Interviewer: The target is a CDI immunity protein domain-containing protein from Bacillales, possibly just one domain of it: MSEEVFIIEEFSEKVELMRLYYKIIGDGKFMEAIENFKNKQGFGIDPVCCIFANEYQPGEEGYFGETGVNFSIQPPMAEVEENAIVDENVFFQYLTEAGEDYLTRRPQDRTRVEVSLKELKEILNLS

The starting binder is a nanobody: QVQLVESGGGLVQPGRSLRLSCAASGYISSFERMAWYRQAPGKQRELVASIYAGDITVYADSVKGRFTISRDNGKNTVYLQMNSLKPEDTAVYYCNVGSRTYWGQGTQVTVSS

Predicted structure:
């Protein structure tokens, strides 16, 4: 078990990790990740993971608050476990960015992506 | 312990190119993140580019398409190719390895007429 865990505080580094997450899960898993997110459930492929706050209870190891989303990366891809905690508005902003990037390579999926993101926005109660 | 030595900085005209190098001493796993940061006077240090195992790269929006990060694991060296330099790129550039633990002393890049 790694004895070191790093909590990213600087916003540009949180953005780095979120972008890295989508690069690592790849185009083949992108839509599967969104389907999990629509159930407020995380999605991960070694060594990255995305977890919603509702997946933990207070006092549980890994708990990071009542709301938000934690993006993480594990060794050996990173030297130590790193965590980027963002609110759901920021989560959705960068998911949308990842969706547009995905569509540059898979434009035939535009309707499917747009519908899924609209549904997710409603589930997250974002305005 | 890891020691990092940057080189390749200098004074150049807008539109020109520079190549920064960061040589690492000591053992660095091929899976570790390597990155370049920069800090302009009066500004906070900012991430410029990072590279991970499998040559997965992430760039800041301000440099995307102009800068390229790469690594040579056989030489324990990370590079930053900086093309189409702008005055806004003027800063001290720092090499970083690990979880922001190991930093070089920095190399000055100045883009001016």
């Amino acid at each position: 078990m790694s004895e070191e865990v790093f909590i990213i505080e600087e916003f540009s580094e949180k953005v780095e990790l979120m972008r890295l997450y989508y690069k690592i899960i790849g185009d083949g898993k992108f839509m599967e990740a969104i389907e999990n997110f629509k159930n407020k459930q995380g999605f991960g492929i070694d060594p990255v993971c995305c977890i919603f706050a509702n997946e933990y209870q207070p006092g549980e190891e890994g708990y990071f608050g009542e709301t938000g989303v934690n993006f993480s990366i594990q060794p050996p891809m990173a030297e130590v476990e790193e965590n980027a905690i963002v609110d759901e508005n920021v989560f959705f902003q960068y998911l949308t960015e990842a969706g547009e990037d995905y569509l540059t390579r898979r434009p035939q999926d535009r309707t499917r992506v747009e519908v899924s993101l609209k549904e997710l926005k409603e589930i997250l109660n974002l305005s | 312990q890891v020691q990092l030595v940057e080189s390749g900085g200098g004074l150049v005209q807008p539109g020109r190119s520079l190549r920064l190098s960061c040589a690492a001493s000591g053992y660095i796993s091929s899976f570790e993140r390597m990155a370049w940061y920069r800090q302009a006077p009066g500004k906070q240090r900012e991430l410029v580019a990072s590279i991970y195992a499998g040559d997965i790269t992430v760039y800041a929006d301000s440099v995307k398409g102009r800068f390229t990060i790469s690594r040579d694991n056989g030489k324990n060296t990370v590079y930053l190719q900086m093309n189409s330099l702008k005055p806004e790129d003027t800063a001290v550039y720092y090499c970083n390895v690990g979880s922001r633990t190991y930093w070089g002393q920095g190399t000055q890049v100045t883009v001016s007429s």

Where does it sit?

Designer: Against a target helix bearing Glu13, Glu16, Arg19, Leu20 and Lys23, with Phe6, Met77, Glu79 and Glu82 nearby. Numbering is sequential along each chain, not by antibody convention. Structures and outcomes are all computed: a prediction, rather than an assay, gives each verdict.

Interviewer: Each round alters the template, the best design so far. What comes of Arg33→Lys and Ile56→Lys?

Designer: The nanobody is far less likely to bind, by the model. Arg33 made a salt bridge with target Glu16, and Ile56 lay against target Leu20 and Lys23. Now no reliable placement emerges, and either swap could be responsible.

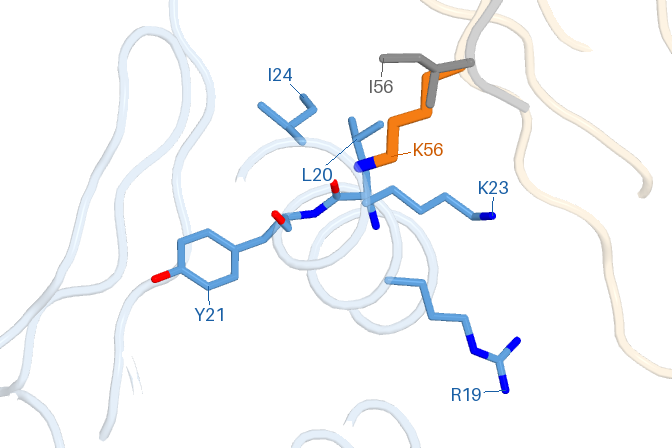
Ile56→Lys overlaid on the earlier pose, with the old side chain gray, the new orange, and target residues including Leu20 and Lys23 blue. Only one of the repeated predictions is pictured each time, with dashes for its possible hydrogen bonds; the description keeps to bonds found in a majority of the models.

Interviewer: And Ile28→Thr with Glu32→Ala, in CDR1?

Designer: The modelled interaction gets much stronger, and both enter the template. Glu32 sat near target Glu79, like charge against like. Alanine touches target Ala78 and Glu79, and its backbone hydrogen-bonds to the latter. Relieved repulsion is plausible, though Thr28, which has no lasting contact, may contribute.

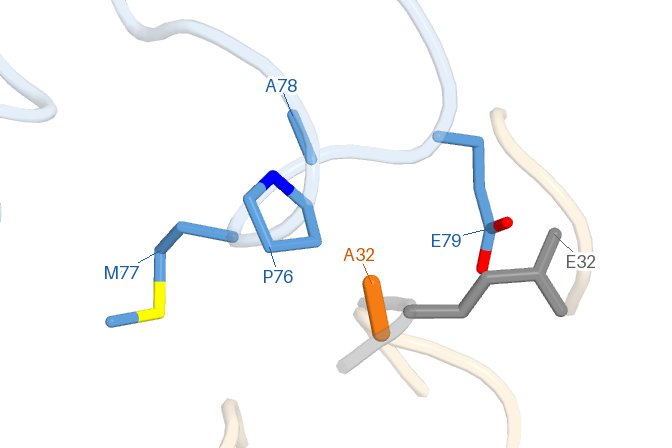
Glu32→Ala beside target Ala78 and Glu79.

Interviewer: What about Phe31→Met and Tyr52→Phe?

Designer: Predicted binding weakens sharply. Position 31 only grazes the target either way. Without its hydroxyl, CDR2 position 52 loses a hydrogen bond to target Glu16, and its contact with target Met77 goes too. Ala32 also loses its backbone bond.

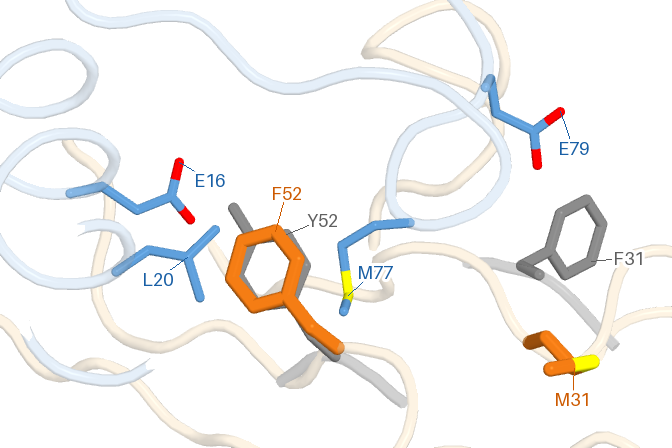
Tyr52→Phe and Phe31→Met with target Glu16, Leu20, Met77 and Glu79.

Interviewer: Ser50→Gly and Ile56→Val, in CDR2?

Designer: By the model, binding is much less likely. Valine still meets target Lys23 and adds Leu20, but glycine cannot make serine's hydrogen bond to target Glu16. That loss may outweigh the contacts gained elsewhere.

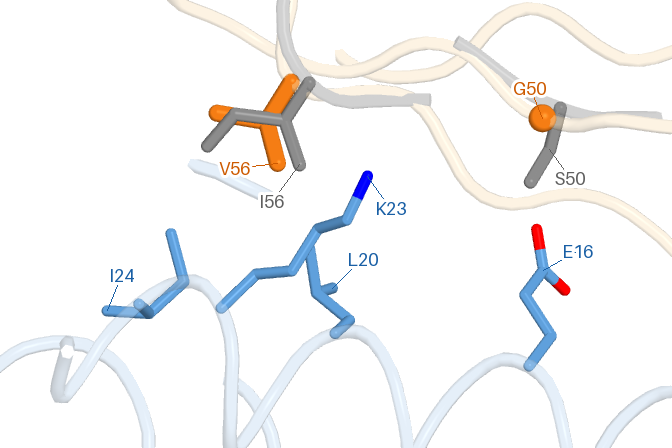
Ile56→Val and Ser50→Gly near target Glu16, Leu20 and Lys23.

Interviewer: How do Ile56→Arg and Val58→Tyr fare?

Designer: The modelled interaction gets far weaker. Both old side chains rested on the target helix. The nanobody now sits differently, with Arg56 pairing with target Glu61 and Glu81, and Tyr58 touching target Glu60. Perhaps the larger pair cannot fit the original site.

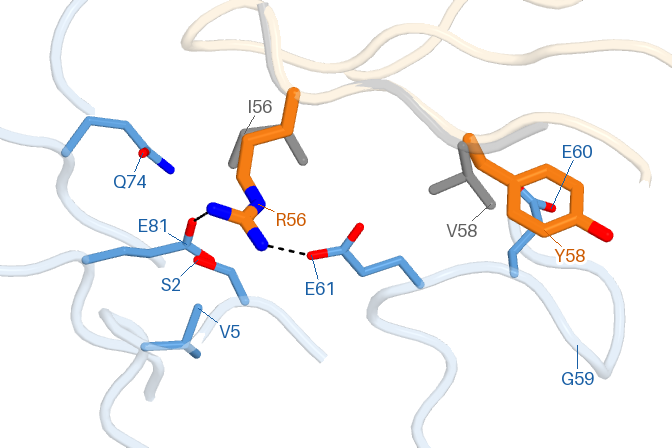
Val58→Tyr and Ile56→Arg near target Glu60, Glu61 and Glu81, with the old binder overlaid on the new pose.

Interviewer: What happens with Ala53→Ile and Ser99→Arg?

Designer: This design is more likely to bind, by the model, and becomes the template. Ile53 settles against target Met77, which alanine only brushed. In CDR3, Ser99 touched target Glu79; arginine reaches target Phe6 and Ile8 and forms salt bridges with Glu13, Glu16 and Glu82, partly taking over from the binder's Arg100. A long, positive side chain seems suited to that acidic cluster.

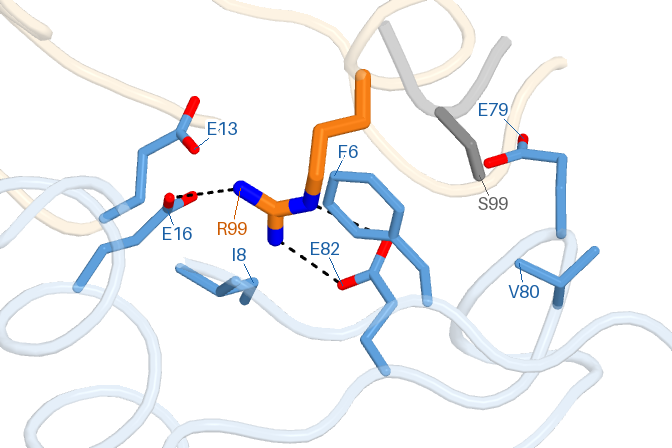
Ser99→Arg among target Phe6, Ile8, Glu13, Glu16 and Glu82.

Interviewer: Then Arg99→Val with Arg100→Ile?

Designer: Binding becomes far less likely in the prediction. Both arginines touched target Phe6, and Arg99 held the salt bridges. The variant has no dependable placement, possibly because neither replacement offsets the target's negative charge.

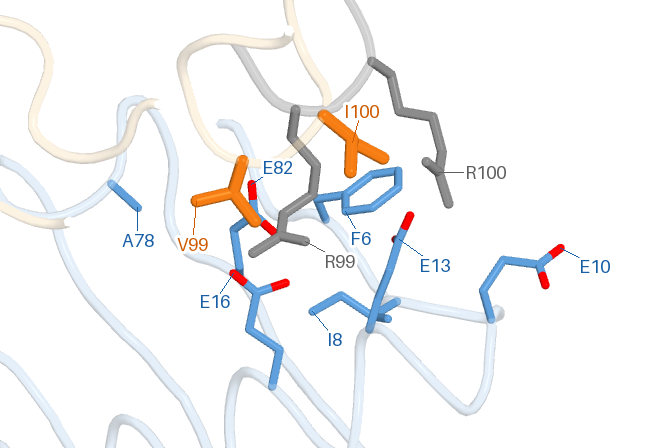
Arg99→Val and Arg100→Ile with target Phe6, Glu13, Glu16 and Glu82.

Interviewer: And Arg99→Lys with Arg100→His?

Designer: That round weakens the modelled interaction. Lys99 keeps the bridges to target Glu16 and Glu82 but loses Glu13 and Ile8. His100 trades target Phe6 for a hydrogen bond to Glu13. Lysine's small charged tip may span the cluster less well than arginine's broad one.

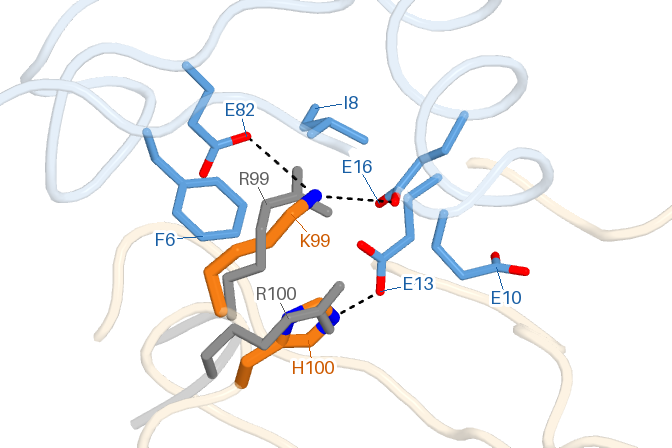
Arg99→Lys and Arg100→His near target Phe6, Glu13, Glu16 and Glu82.

Interviewer: Gly98→Ser and Arg99→Leu?

Designer: The nanobody is less likely to bind, by the model. Serine hydrogen-bonds to target Glu79, which glycine hardly reached, but leucine gives up arginine's salt bridges, and Ala32 loses its backbone bond.

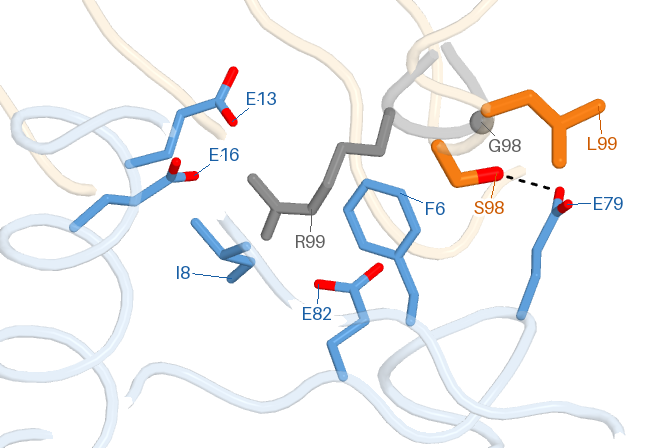
Arg99→Leu and Gly98→Ser with target Glu13, Glu16, Glu79 and Glu82.

Interviewer: What of Val58→Tyr with Arg99→Lys?

Designer: The computed interaction is much weaker. Tyrosine gains target Val15 but loses valine's contacts with Leu20 and Lys23. This time Lys99 makes no salt bridges and merely skims target Glu79, so the bulky ring may be shifting the interface.

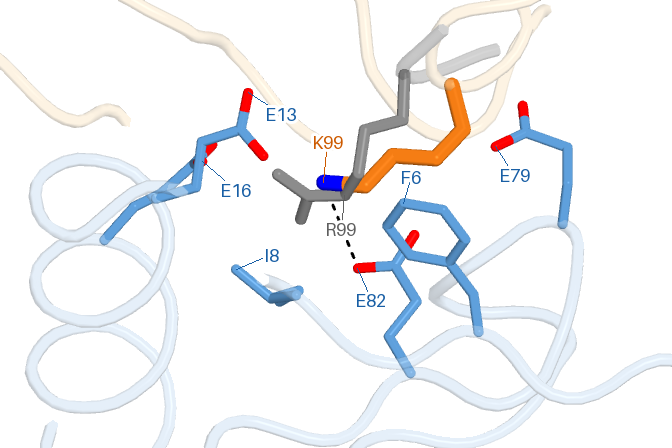
Arg99→Lys with target Glu13, Glu16, Glu79 and Glu82.

Interviewer: Ile53→Tyr and Arg100→Lys?

Designer: Predicted binding is about the same, so the template stays. Tyrosine keeps target Met77 and adds Pro76, while lysine leaves target Phe6 and just brushes Glu13. Both positions appear tolerant.

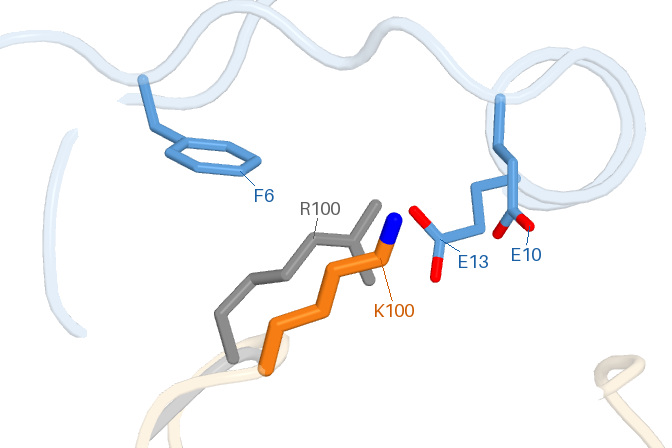
Arg100→Lys near target Phe6, Glu10 and Glu13.

Interviewer: How about Arg33→His and Tyr52→Phe?

Designer: The modelled interaction gets far weaker. Position 33's salt bridge to target Glu16 becomes a hydrogen bond, and position 52 again loses its bond to Glu16 and its contact with target Met77. Glu16's partners look important, although neither swap is tested alone.

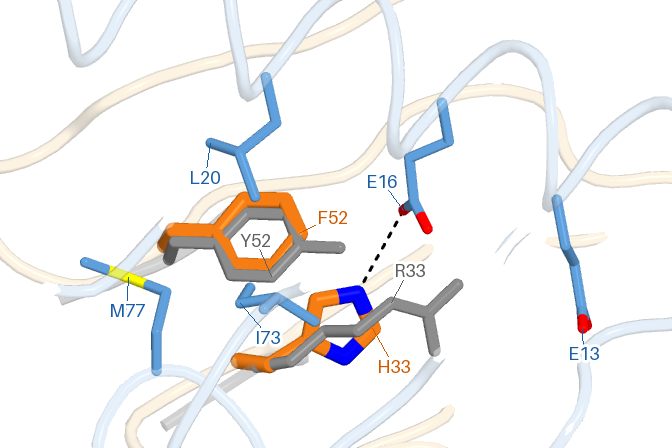
Tyr52→Phe and Arg33→His around target Glu16, Leu20 and Met77.

Interviewer: Ser30→Ile with Arg100→Gly?

Designer: The predicted chance of binding hardly moves, and neither is kept. Position 30 makes no consistent contact before or after, and glycine gives up target Phe6. With Arg99 present, Arg100 seems dispensable.

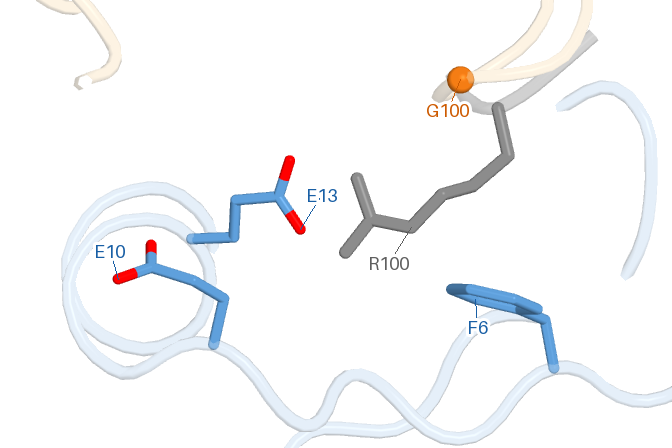
Arg100→Gly beside target Phe6, Glu10 and Glu13.

Interviewer: And Tyr52→Asn with Arg99→Ile?

Designer: By the model, that variant is far less likely to bind. The swaps remove the ring lying against target Leu20 and Met77 and the charge facing the acidic cluster. No trustworthy arrangement remains from which to read new contacts.

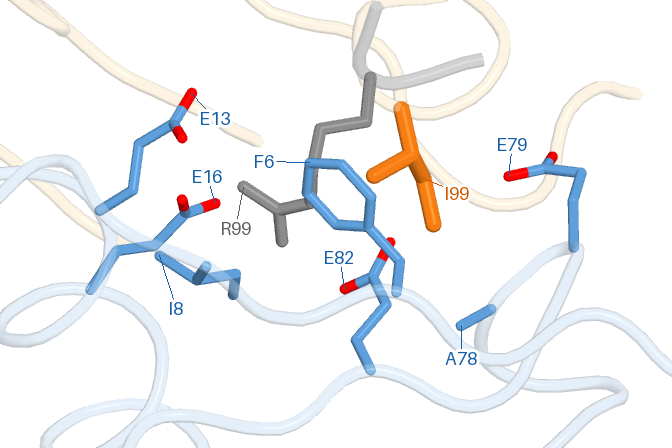
Arg99→Ile overlaid on the earlier pose, near target Glu13, Glu16 and Glu82.

Interviewer: What do Val58→Ile and Gly98→Ile do?

Designer: The modelled interaction gets stronger, and the template takes both. Ile58 touches target Glu16, Arg19, Leu20 and Lys23, as valine did, while Ile98 rests against target Glu79, which glycine only grazed. Fuller packing at either position could explain the gain.

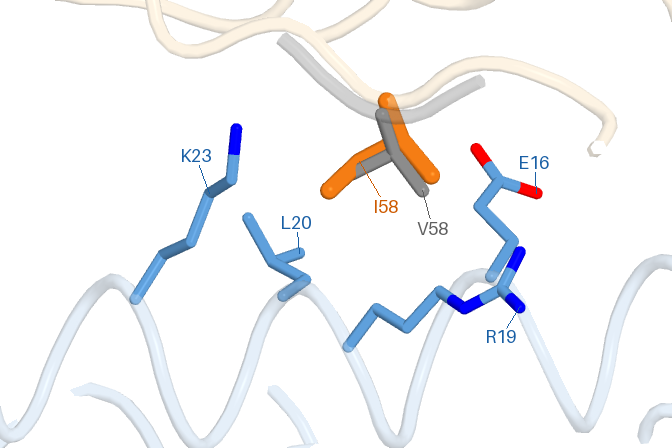
Val58→Ile against target Glu16, Arg19, Leu20 and Lys23.

Interviewer: Ile53→Met and Ile98→Tyr?

Designer: Predicted binding holds level, so the template stands. Methionine keeps target Met77 and adds Pro76. Tyrosine keeps target Glu79, adds Val80 and hydrogen-bonds to Glu4. The extra contacts bring no evident benefit.

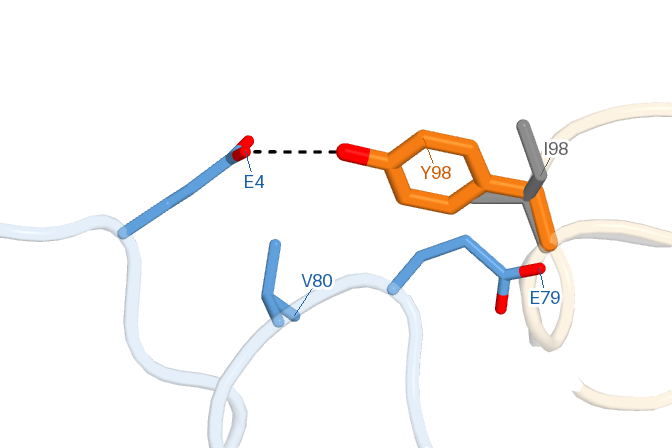
Ile98→Tyr with target Glu4, Glu79 and Val80.

Interviewer: Which design comes out best?

Designer: The one carrying Ile28→Thr, Glu32→Ala, Ala53→Ile, Val58→Ile, Gly98→Ile and Ser99→Arg. By the model, it is far more likely to bind than the starting nanobody, and its interface is confidently predicted: QVQLVESGGGLVQPGRSLRLSCAASGYTSSFARMAWYRQAPGKQRELVASIYIGDITIYADSVKGRFTISRDNGKNTVYLQMNSLKPEDTAVYYCNVIRRTYWGQGTQVTVSS

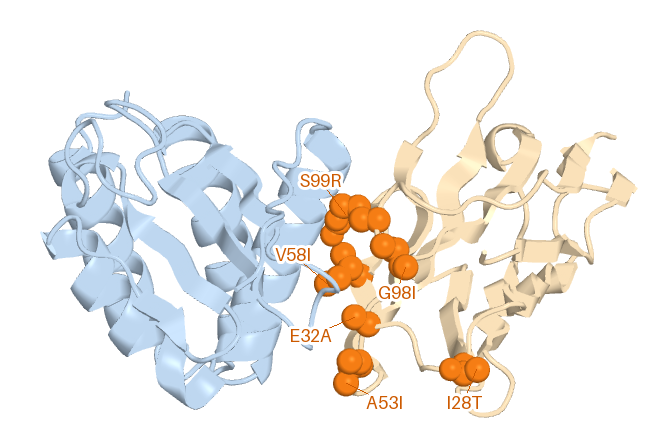
The final complex, with the target pale blue, the binder pale orange and side chains changed from the start as orange spheres.

Interviewer: So what does this target want from a binder?

Designer: The predictions favor positive charges and hydrogen-bond donors facing its glutamates. The binder's Arg99 spans target Glu13, Glu16 and Glu82, while Arg33 and the hydroxyls of Ser50 and Tyr52 converge on target Glu16. In the framework, Tyr37 bonds to target Glu13 and Asp61 pairs with target Arg19, though neither is varied.

Around that polar center, they favor branched hydrophobic side chains at binder positions 56 and 58, against the helix, and small, neutral alanine at 32. Positions 53 and 98 accept isoleucine or tyrosine, and 100 is permissive when Arg99 is present.

They disfavor an acid beside target Glu79, a positive charge at binder position 56, tyrosine at 58, and replacing Arg99 or any other polar partner of target Glu16. Because the swaps come in pairs, each single-position preference remains an inference.